Interviewer: The target is a SiaC family regulatory phosphoprotein domain-containing protein from Bacteroidota, possibly just one domain of it: MSPYVVQGTGETPGVVLDKEVGRFEFTGKSLPEDAKEFYGPILAWFDEYSTATNPQTILKMKMDYFNTASSKMLLEVFERIKTLHEAGSKVVIEWHYHEDDEDMYDAGQDYSDMIGVPFEFVSHQQAMA

The starting design is a 63-residue minibinder: EDLLDELEETKDEVKQSGGPFDDEFYDLIDEVKEGEEGKDFKLFAYMLLRKLRRWLRRQQQQQ

Predicted structure:
Amino acid sequence: MSPYVVQGTGETPGVVLDKEVGRFEFTGKSLPEDAKEFYGPILAWFDEYSTATNPQTILKMKMDYFNTASSKMLLEVFERIKTLHEAGSKVVIEWHYHEDDEDMYDAGQDYSDMIGVPFEFVSHQQAMA
Amino acid sequence: EDLLDELEETKDEVKQSGGPFDDEFYDLIDEVKEGEEGKDFKLFAYMLLRKLRRWLRRQQQQQ
């Protein structure tokens, strides 16, 4: 299965989805002009991945910001993770947030409550320059 | 459906209290109410409602 790798921009996240290496990661900021177009290939990648998954999937969410349209698409990504979990795979969503970013922390808690797969919350100090 | 009614009422309360959300955010809530496109919309509506309620609670705590 081929990896899906997209370099981040000031308005779109970096994405690494690599089954062979076992790396599943989102980074940066997400405010694409067309969220369905940006996230569509990502959802398709997870649909294909679900047919022959790794024994464990750790999805690392290292976002600095995402807009409301992206939040809807991320919900659909996390529902793919839930589907893997229900099929018997070990899954974890690692939710990274800056200690001072109440909104990002709250978003992670909302997803955790709604999706119901294991979340691991990882706080970072603000002074990262 | 109870969720969508609650979303509308809470949106109105937030707007009346001078909430920080812009018109684009409120327009998206209206789009969710008009879109009856299955469970994905319901989960998203719930997430929007939690965001509104959290803001209201934080305003009360700052009083």

What is the site like?

Designer: It is mostly helical. One stretch of the target offers Thr68, Ala69, Ser71, Lys72, Leu75, Glu76 and Glu79, following loop residues Tyr65 and Asn67. Another offers Glu102, Asp106, Asp110, Tyr111, Asp113 and Met114. Every structure and outcome here comes from computation, with no assay behind it.

Interviewer: In the model, do the binder mutations L28K and R54H tighten or loosen the complex?

Designer: Leu28 in helix 2 and Arg54 in helix 3 have no assignable partners, since the starting design has no reliable placement. The pair loosens the modelled complex. Placement stays uncertain, so contacts cannot explain why.

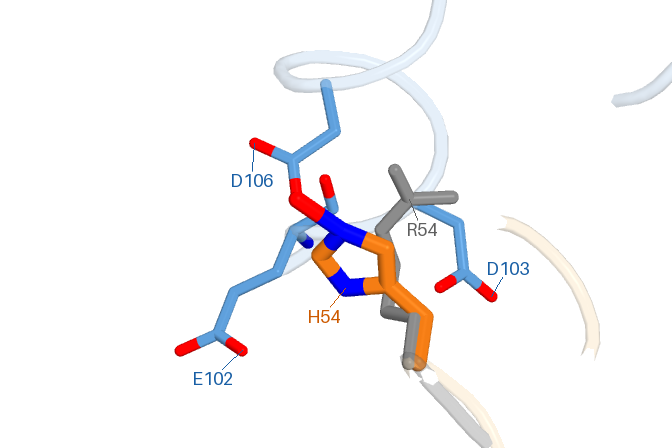
R54H near target Glu102, Asp103 and Asp106, with the old binder overlaid on the new pose; the old side chain is gray, the new orange and target residues blue. Throughout, dashed lines are the polar contacts of just the one model drawn; only those that persist from model to model count as bonds in the text.

Interviewer: What do F44T and R58A do to the strength of the complex?

Designer: Both sit in helix 3, again without known partners. They weaken the predicted complex, and no trustworthy pose emerges to suggest a reason. The start remains the working design.

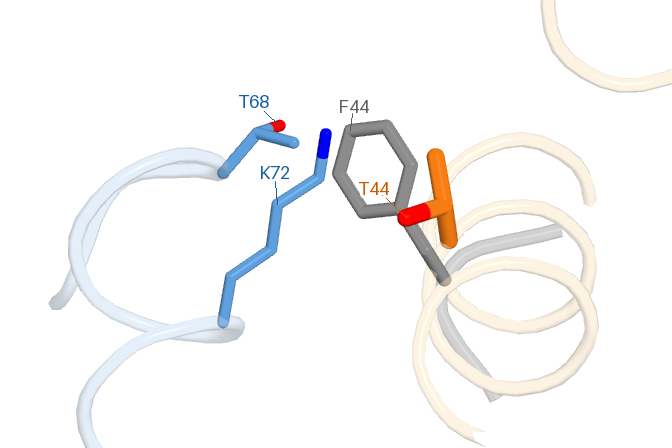
F44T near target Thr68 and Lys72, with the old binder overlaid on the new pose.

Interviewer: Does F41E compromise recognition of the target?

Designer: Phe41, in helix 3, has no defined contacts to lose. Predicted recognition improves. The binder now settles into a pose, with Glu41 forming a salt bridge to target Lys72. Pairing opposite charges probably helps position the helix. This becomes the working design.

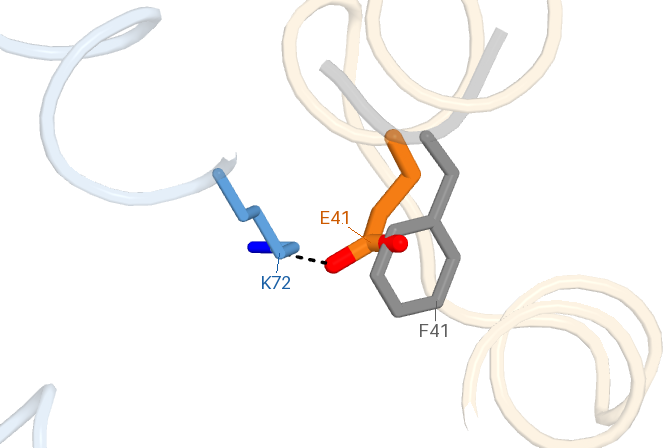
F41E beside target Lys72.

Interviewer: Tell me plainly whether K51H helps or harms binding.

Designer: Lys51, in helix 3, grazes target Ala107 and Asp110. The mutation harms predicted binding badly, and the pose becomes uncertain. Histidine is shorter and mostly neutral, so losing positive charge near an acidic surface may matter more than those light contacts suggest.

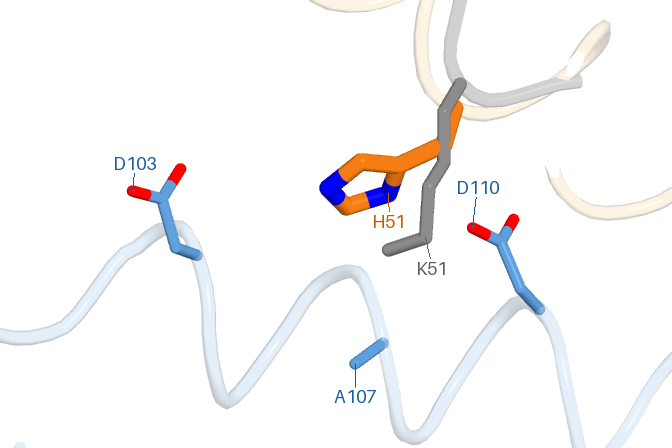
K51H with target Asp103, Ala107 and Asp110.

Interviewer: Is binding better after E24M and F25S, or not?

Designer: In helix 2, Glu24 brushes target Asn67 and Ala69, while Phe25 rests on target Thr68. Predicted binding is worse, with no dependable placement. Removing the ring may cost packing, but either mutation could be responsible.

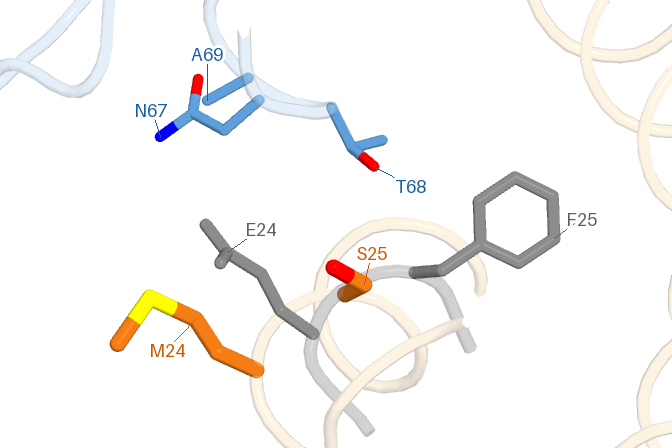
E24M and F25S with target Asn67, Thr68 and Ala69.

Interviewer: Do G38T and D40T tighten or loosen the complex?

Designer: Gly38 is a loop residue with no steady target contact, and Asp40, in helix 3, lies close to the target's likewise negative Glu76 and Glu79. The modelled complex tightens. Thr40 lies against target Leu75 and Glu76, while Thr38 finds no partner. Relief of repulsion is the likely reason, although the mutations are not separated and binder Leu43 and Arg50 lose some packing. Both mutations join the working design.

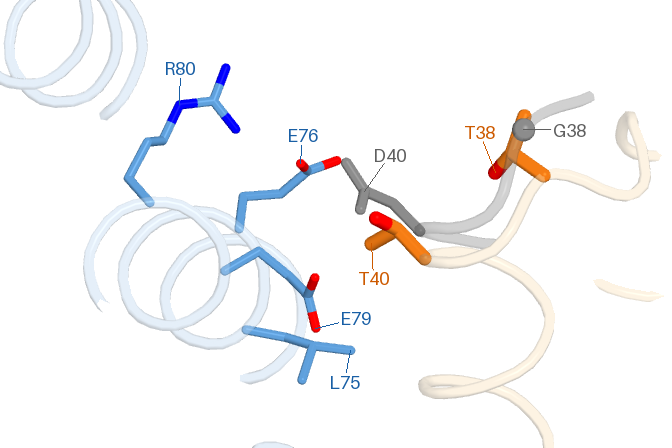
D40T and G38T with target Leu75, Glu76, Glu79 and Arg80.

Interviewer: What does F44A do to the strength of the complex?

Designer: Phe44 leans on target Lys72. The mutation greatly weakens the predicted complex. Ala44 still touches that lysine, but binder Glu24, Leu28 and Thr40 lose contacts while others form elsewhere. The large ring probably sets how both helices sit on the target.

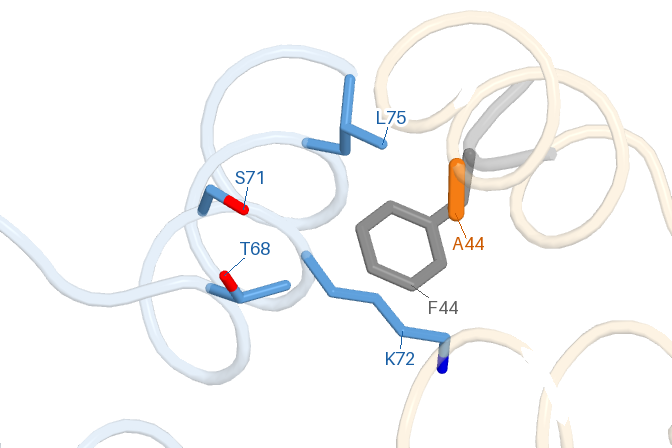
F44A with target Thr68, Ser71, Lys72 and Leu75.

Interviewer: Do F25V and R50H compromise recognition?

Designer: Phe25 touches target Thr68, and Arg50, in helix 3, forms salt bridges with target Asp110 and Asp113. Yes, predicted recognition is severely compromised. Val25 still reaches Thr68, but His50 only skims Asp110. The lost bridges are a plausible cause, though the smaller valine may contribute.

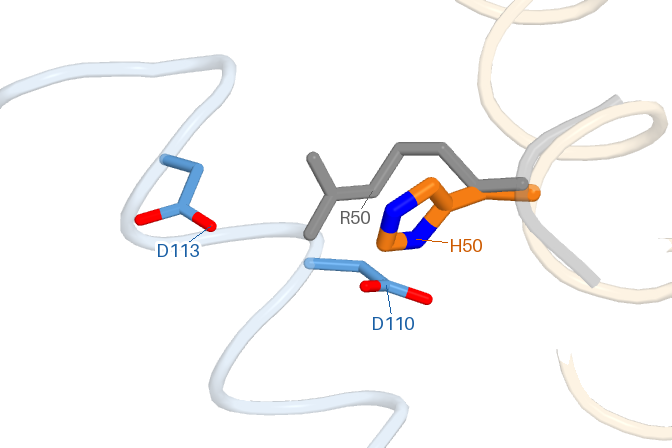
R50H with target Asp110 and Asp113.

Interviewer: Plainly, do T40D and E41F help or harm?

Designer: Thr40 contacts target Leu75 and Glu76, and Glu41 pairs with target Lys72. Restoring the starting residues does great harm to predicted binding and leaves the pose unresolved. Presumably the repulsion returns just as the salt bridge disappears.

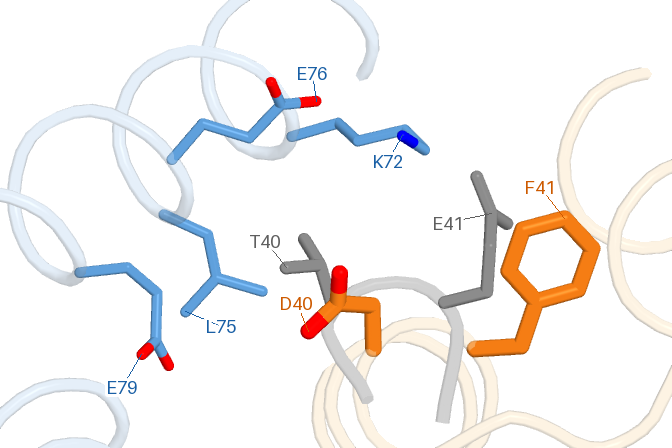
T40D and E41F with target Lys72, Leu75, Glu76 and Glu79.

Interviewer: Is binding better after E41D and F44D?

Designer: Glu41 and Phe44 both engage target Lys72, one by charge and one by packing. Predicted binding is far worse, with no reliable pose. More negative charge near that lysine apparently cannot replace the ring's bulk, the glutamate's reach, or both.

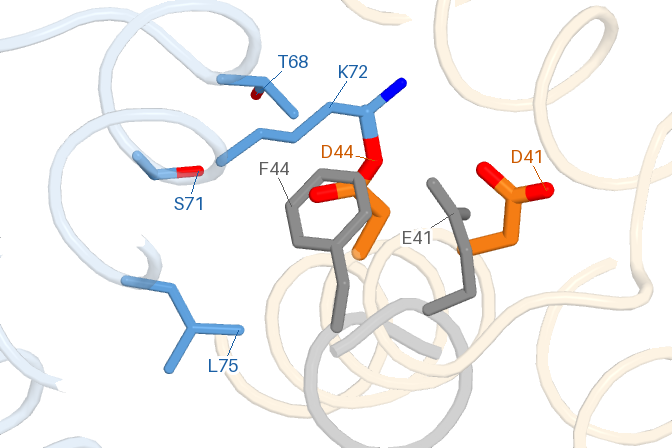
F44D and E41D with target Thr68, Ser71, Lys72 and Leu75.

Interviewer: Do E41F and L48D tighten or loosen the complex?

Designer: Glu41 bridges to target Lys72, and Leu48, also in helix 3, just reaches target Thr68. The modelled complex loosens sharply and loses its defined placement. Phenylalanine cannot make the bridge, and replacing a hydrophobic leucine with aspartate may also unsettle the helix.

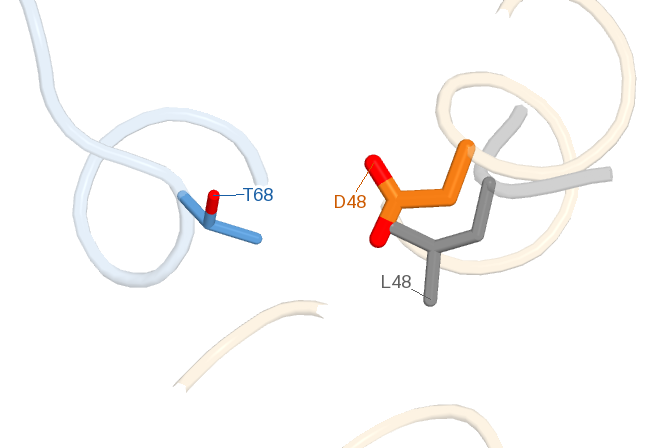
L48D near target Thr68, with the variant overlaid on the earlier design's pose.

Interviewer: What do R50K and R58Y do to the complex's strength?

Designer: Arg50 pairs with target Asp110 and Asp113, and Arg58 with target Glu102 and Asp106. The predicted complex weakens. Lys50 keeps its bridges, whereas Tyr58 has no lasting contact. That points toward the lost charge at 58, without proving that lysine is harmless at 50.

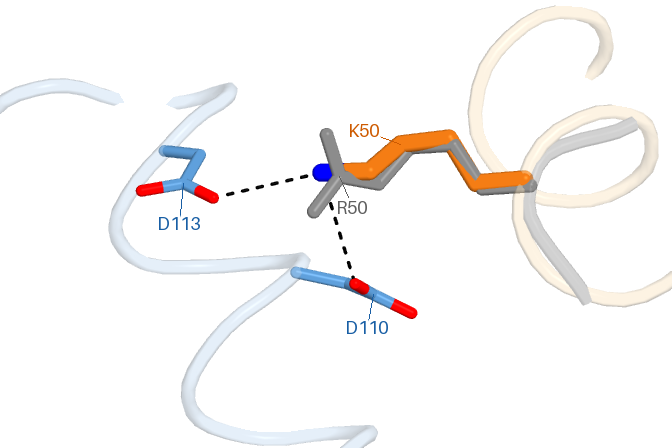
R50K with target Asp110 and Asp113.

Interviewer: Does A45G compromise recognition?

Designer: Ala45, in helix 3, makes no consistent target contact. Predicted recognition is essentially unaffected. Gly45 makes none either, and a bridge from binder Lys39 to target Glu79 disappears at little apparent cost. The working design keeps alanine.

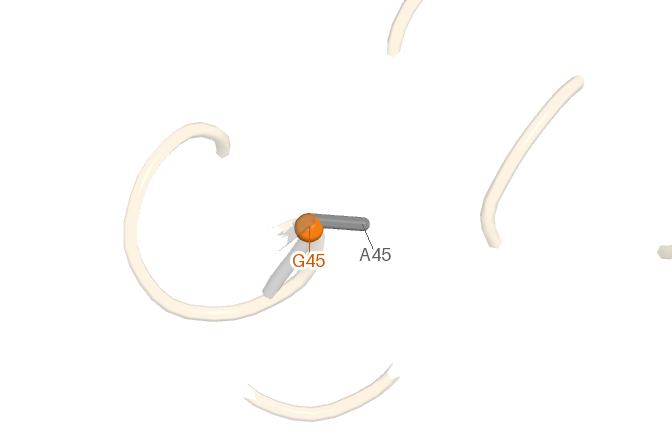
A45G, with no target residue close enough to draw.

Interviewer: Tell me whether L28F and V32I help or harm.

Designer: Leu28 sits against target Thr68 and Ala69, while Val32, in a loop, has no steady partner on the target. They help predicted binding greatly. Phe28 keeps those contacts and also reaches target Lys72, while Ile32 stays uninvolved. Binder Glu24 and Thr40 gain hydrogen bonds to target Thr68 and Glu79, respectively. The larger ring probably fills the interface better, though Ile32 could act indirectly. Both are carried forward.

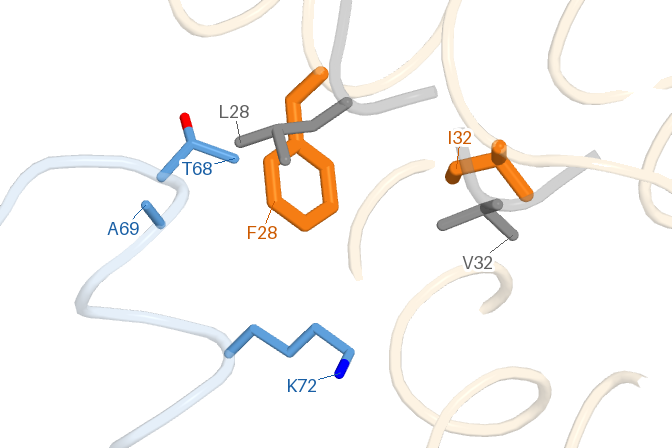
L28F and V32I with target Thr68, Ala69 and Lys72.

Interviewer: Is binding better after E8Q and L43T, or not?

Designer: Glu8, in helix 1, has no regular target contact, and Leu43, in helix 3, only brushes target Leu75, Glu79 and Met114. Better, yes, in the prediction. Thr43 nestles against Leu75 and Met114, so a compact side chain may fit better here. Gln8 gains no contact, but removing a negative charge could help against this acidic site. The working design takes both.

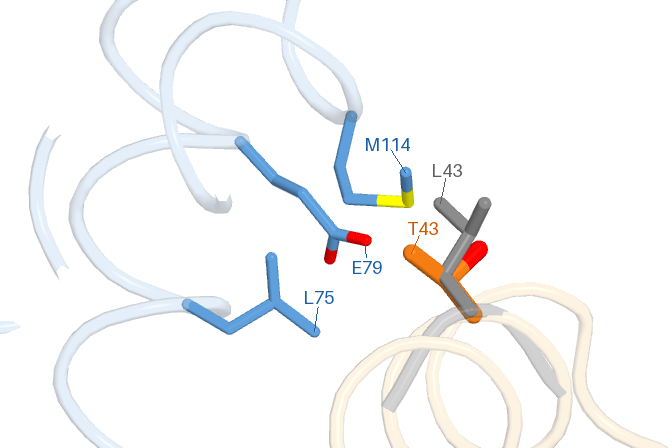
L43T with target Leu75, Glu79 and Met114.

Interviewer: Does F25W tighten or loosen the complex?

Designer: Phe25 still rests on target Thr68. The modelled complex becomes much looser. Trp25 keeps that contact and adds a hydrogen bond, but binder Glu24 loses its own bond to Thr68 and its packing against target Asn67. Binder Glu41 also loses its bridge. The bulkier ring seems to disturb the surrounding fit.

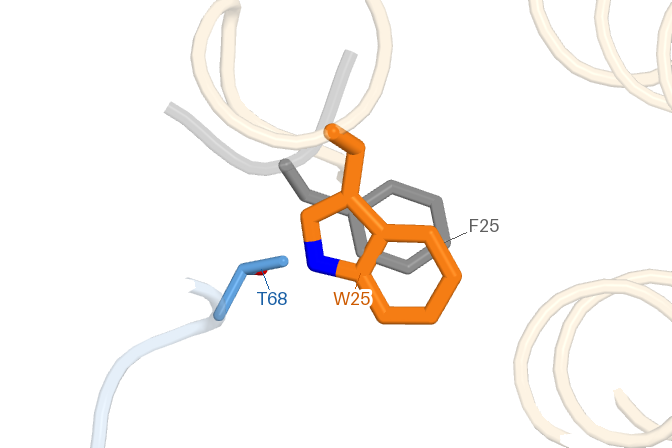
F25W beside target Thr68.

Interviewer: What does D5E do to the strength of the complex?

Designer: Asp5, in helix 1, has no stable target contact. Nothing notable happens to predicted strength. Glu5 keeps the charge and likewise finds no partner. The bridge from binder Glu41 to target Lys72 drops out, and the contacts do not explain why that costs so little. Asp5 stays.

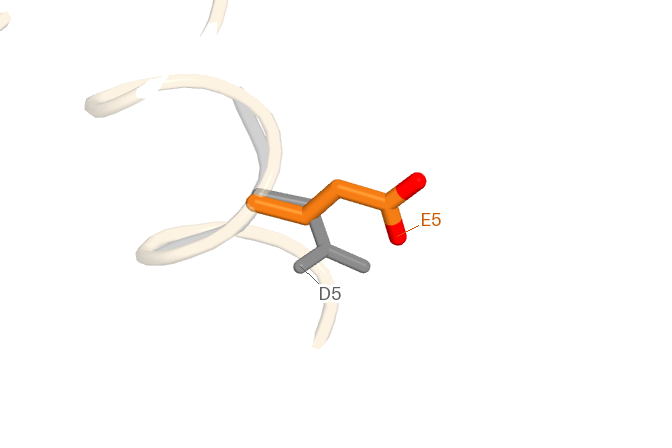
D5E, with no target residue near enough to show.

Interviewer: Which design is best overall?

Designer: The one carrying E8Q, L28F, V32I, G38T, D40T, F41E and L43T, predicted to bind far better than the start and with a confidently modelled interface: EDLLDELQETKDEVKQSGGPFDDEFYDFIDEIKEGEETKTEKTFAYMLLRKLRRWLRRQQQQQ

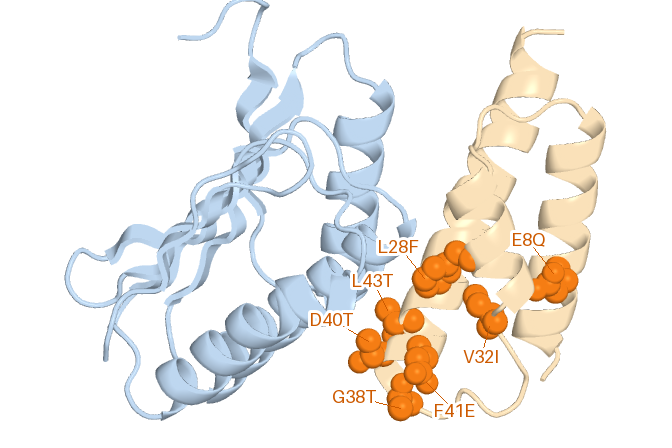
The whole final complex, with the target pale blue, the binder pale orange and side chains that differ from the start as orange spheres.

Interviewer: What does this target want from a binder?

Designer: The predictions favor a packed center flanked by matching charges. Binder Phe25, Phe28 and Phe44 gather around target Thr68, the latter two also reaching Lys72, while binder Glu24 hydrogen-bonds to the target backbone at Thr68 and Ala69. Binder Thr43 and Met47 cover target Leu75 and Met114. Position 40 suits a small neutral residue beside target Glu76 and Glu79, and position 41 a glutamate facing target Lys72. Binder Arg50, Arg54 and Arg58 meet the target's acidic strip of Glu102, Asp106, Asp110 and Asp113, and lysine is favored over histidine at 51.

The predictions argue against shrinking binder Phe44 or enlarging Phe25 to tryptophan. Less certainly, because those mutations come in pairs, they also disfavor a small residue at 25, aspartate at 40 or 48, and removing the arginines' positive charge along helix 3.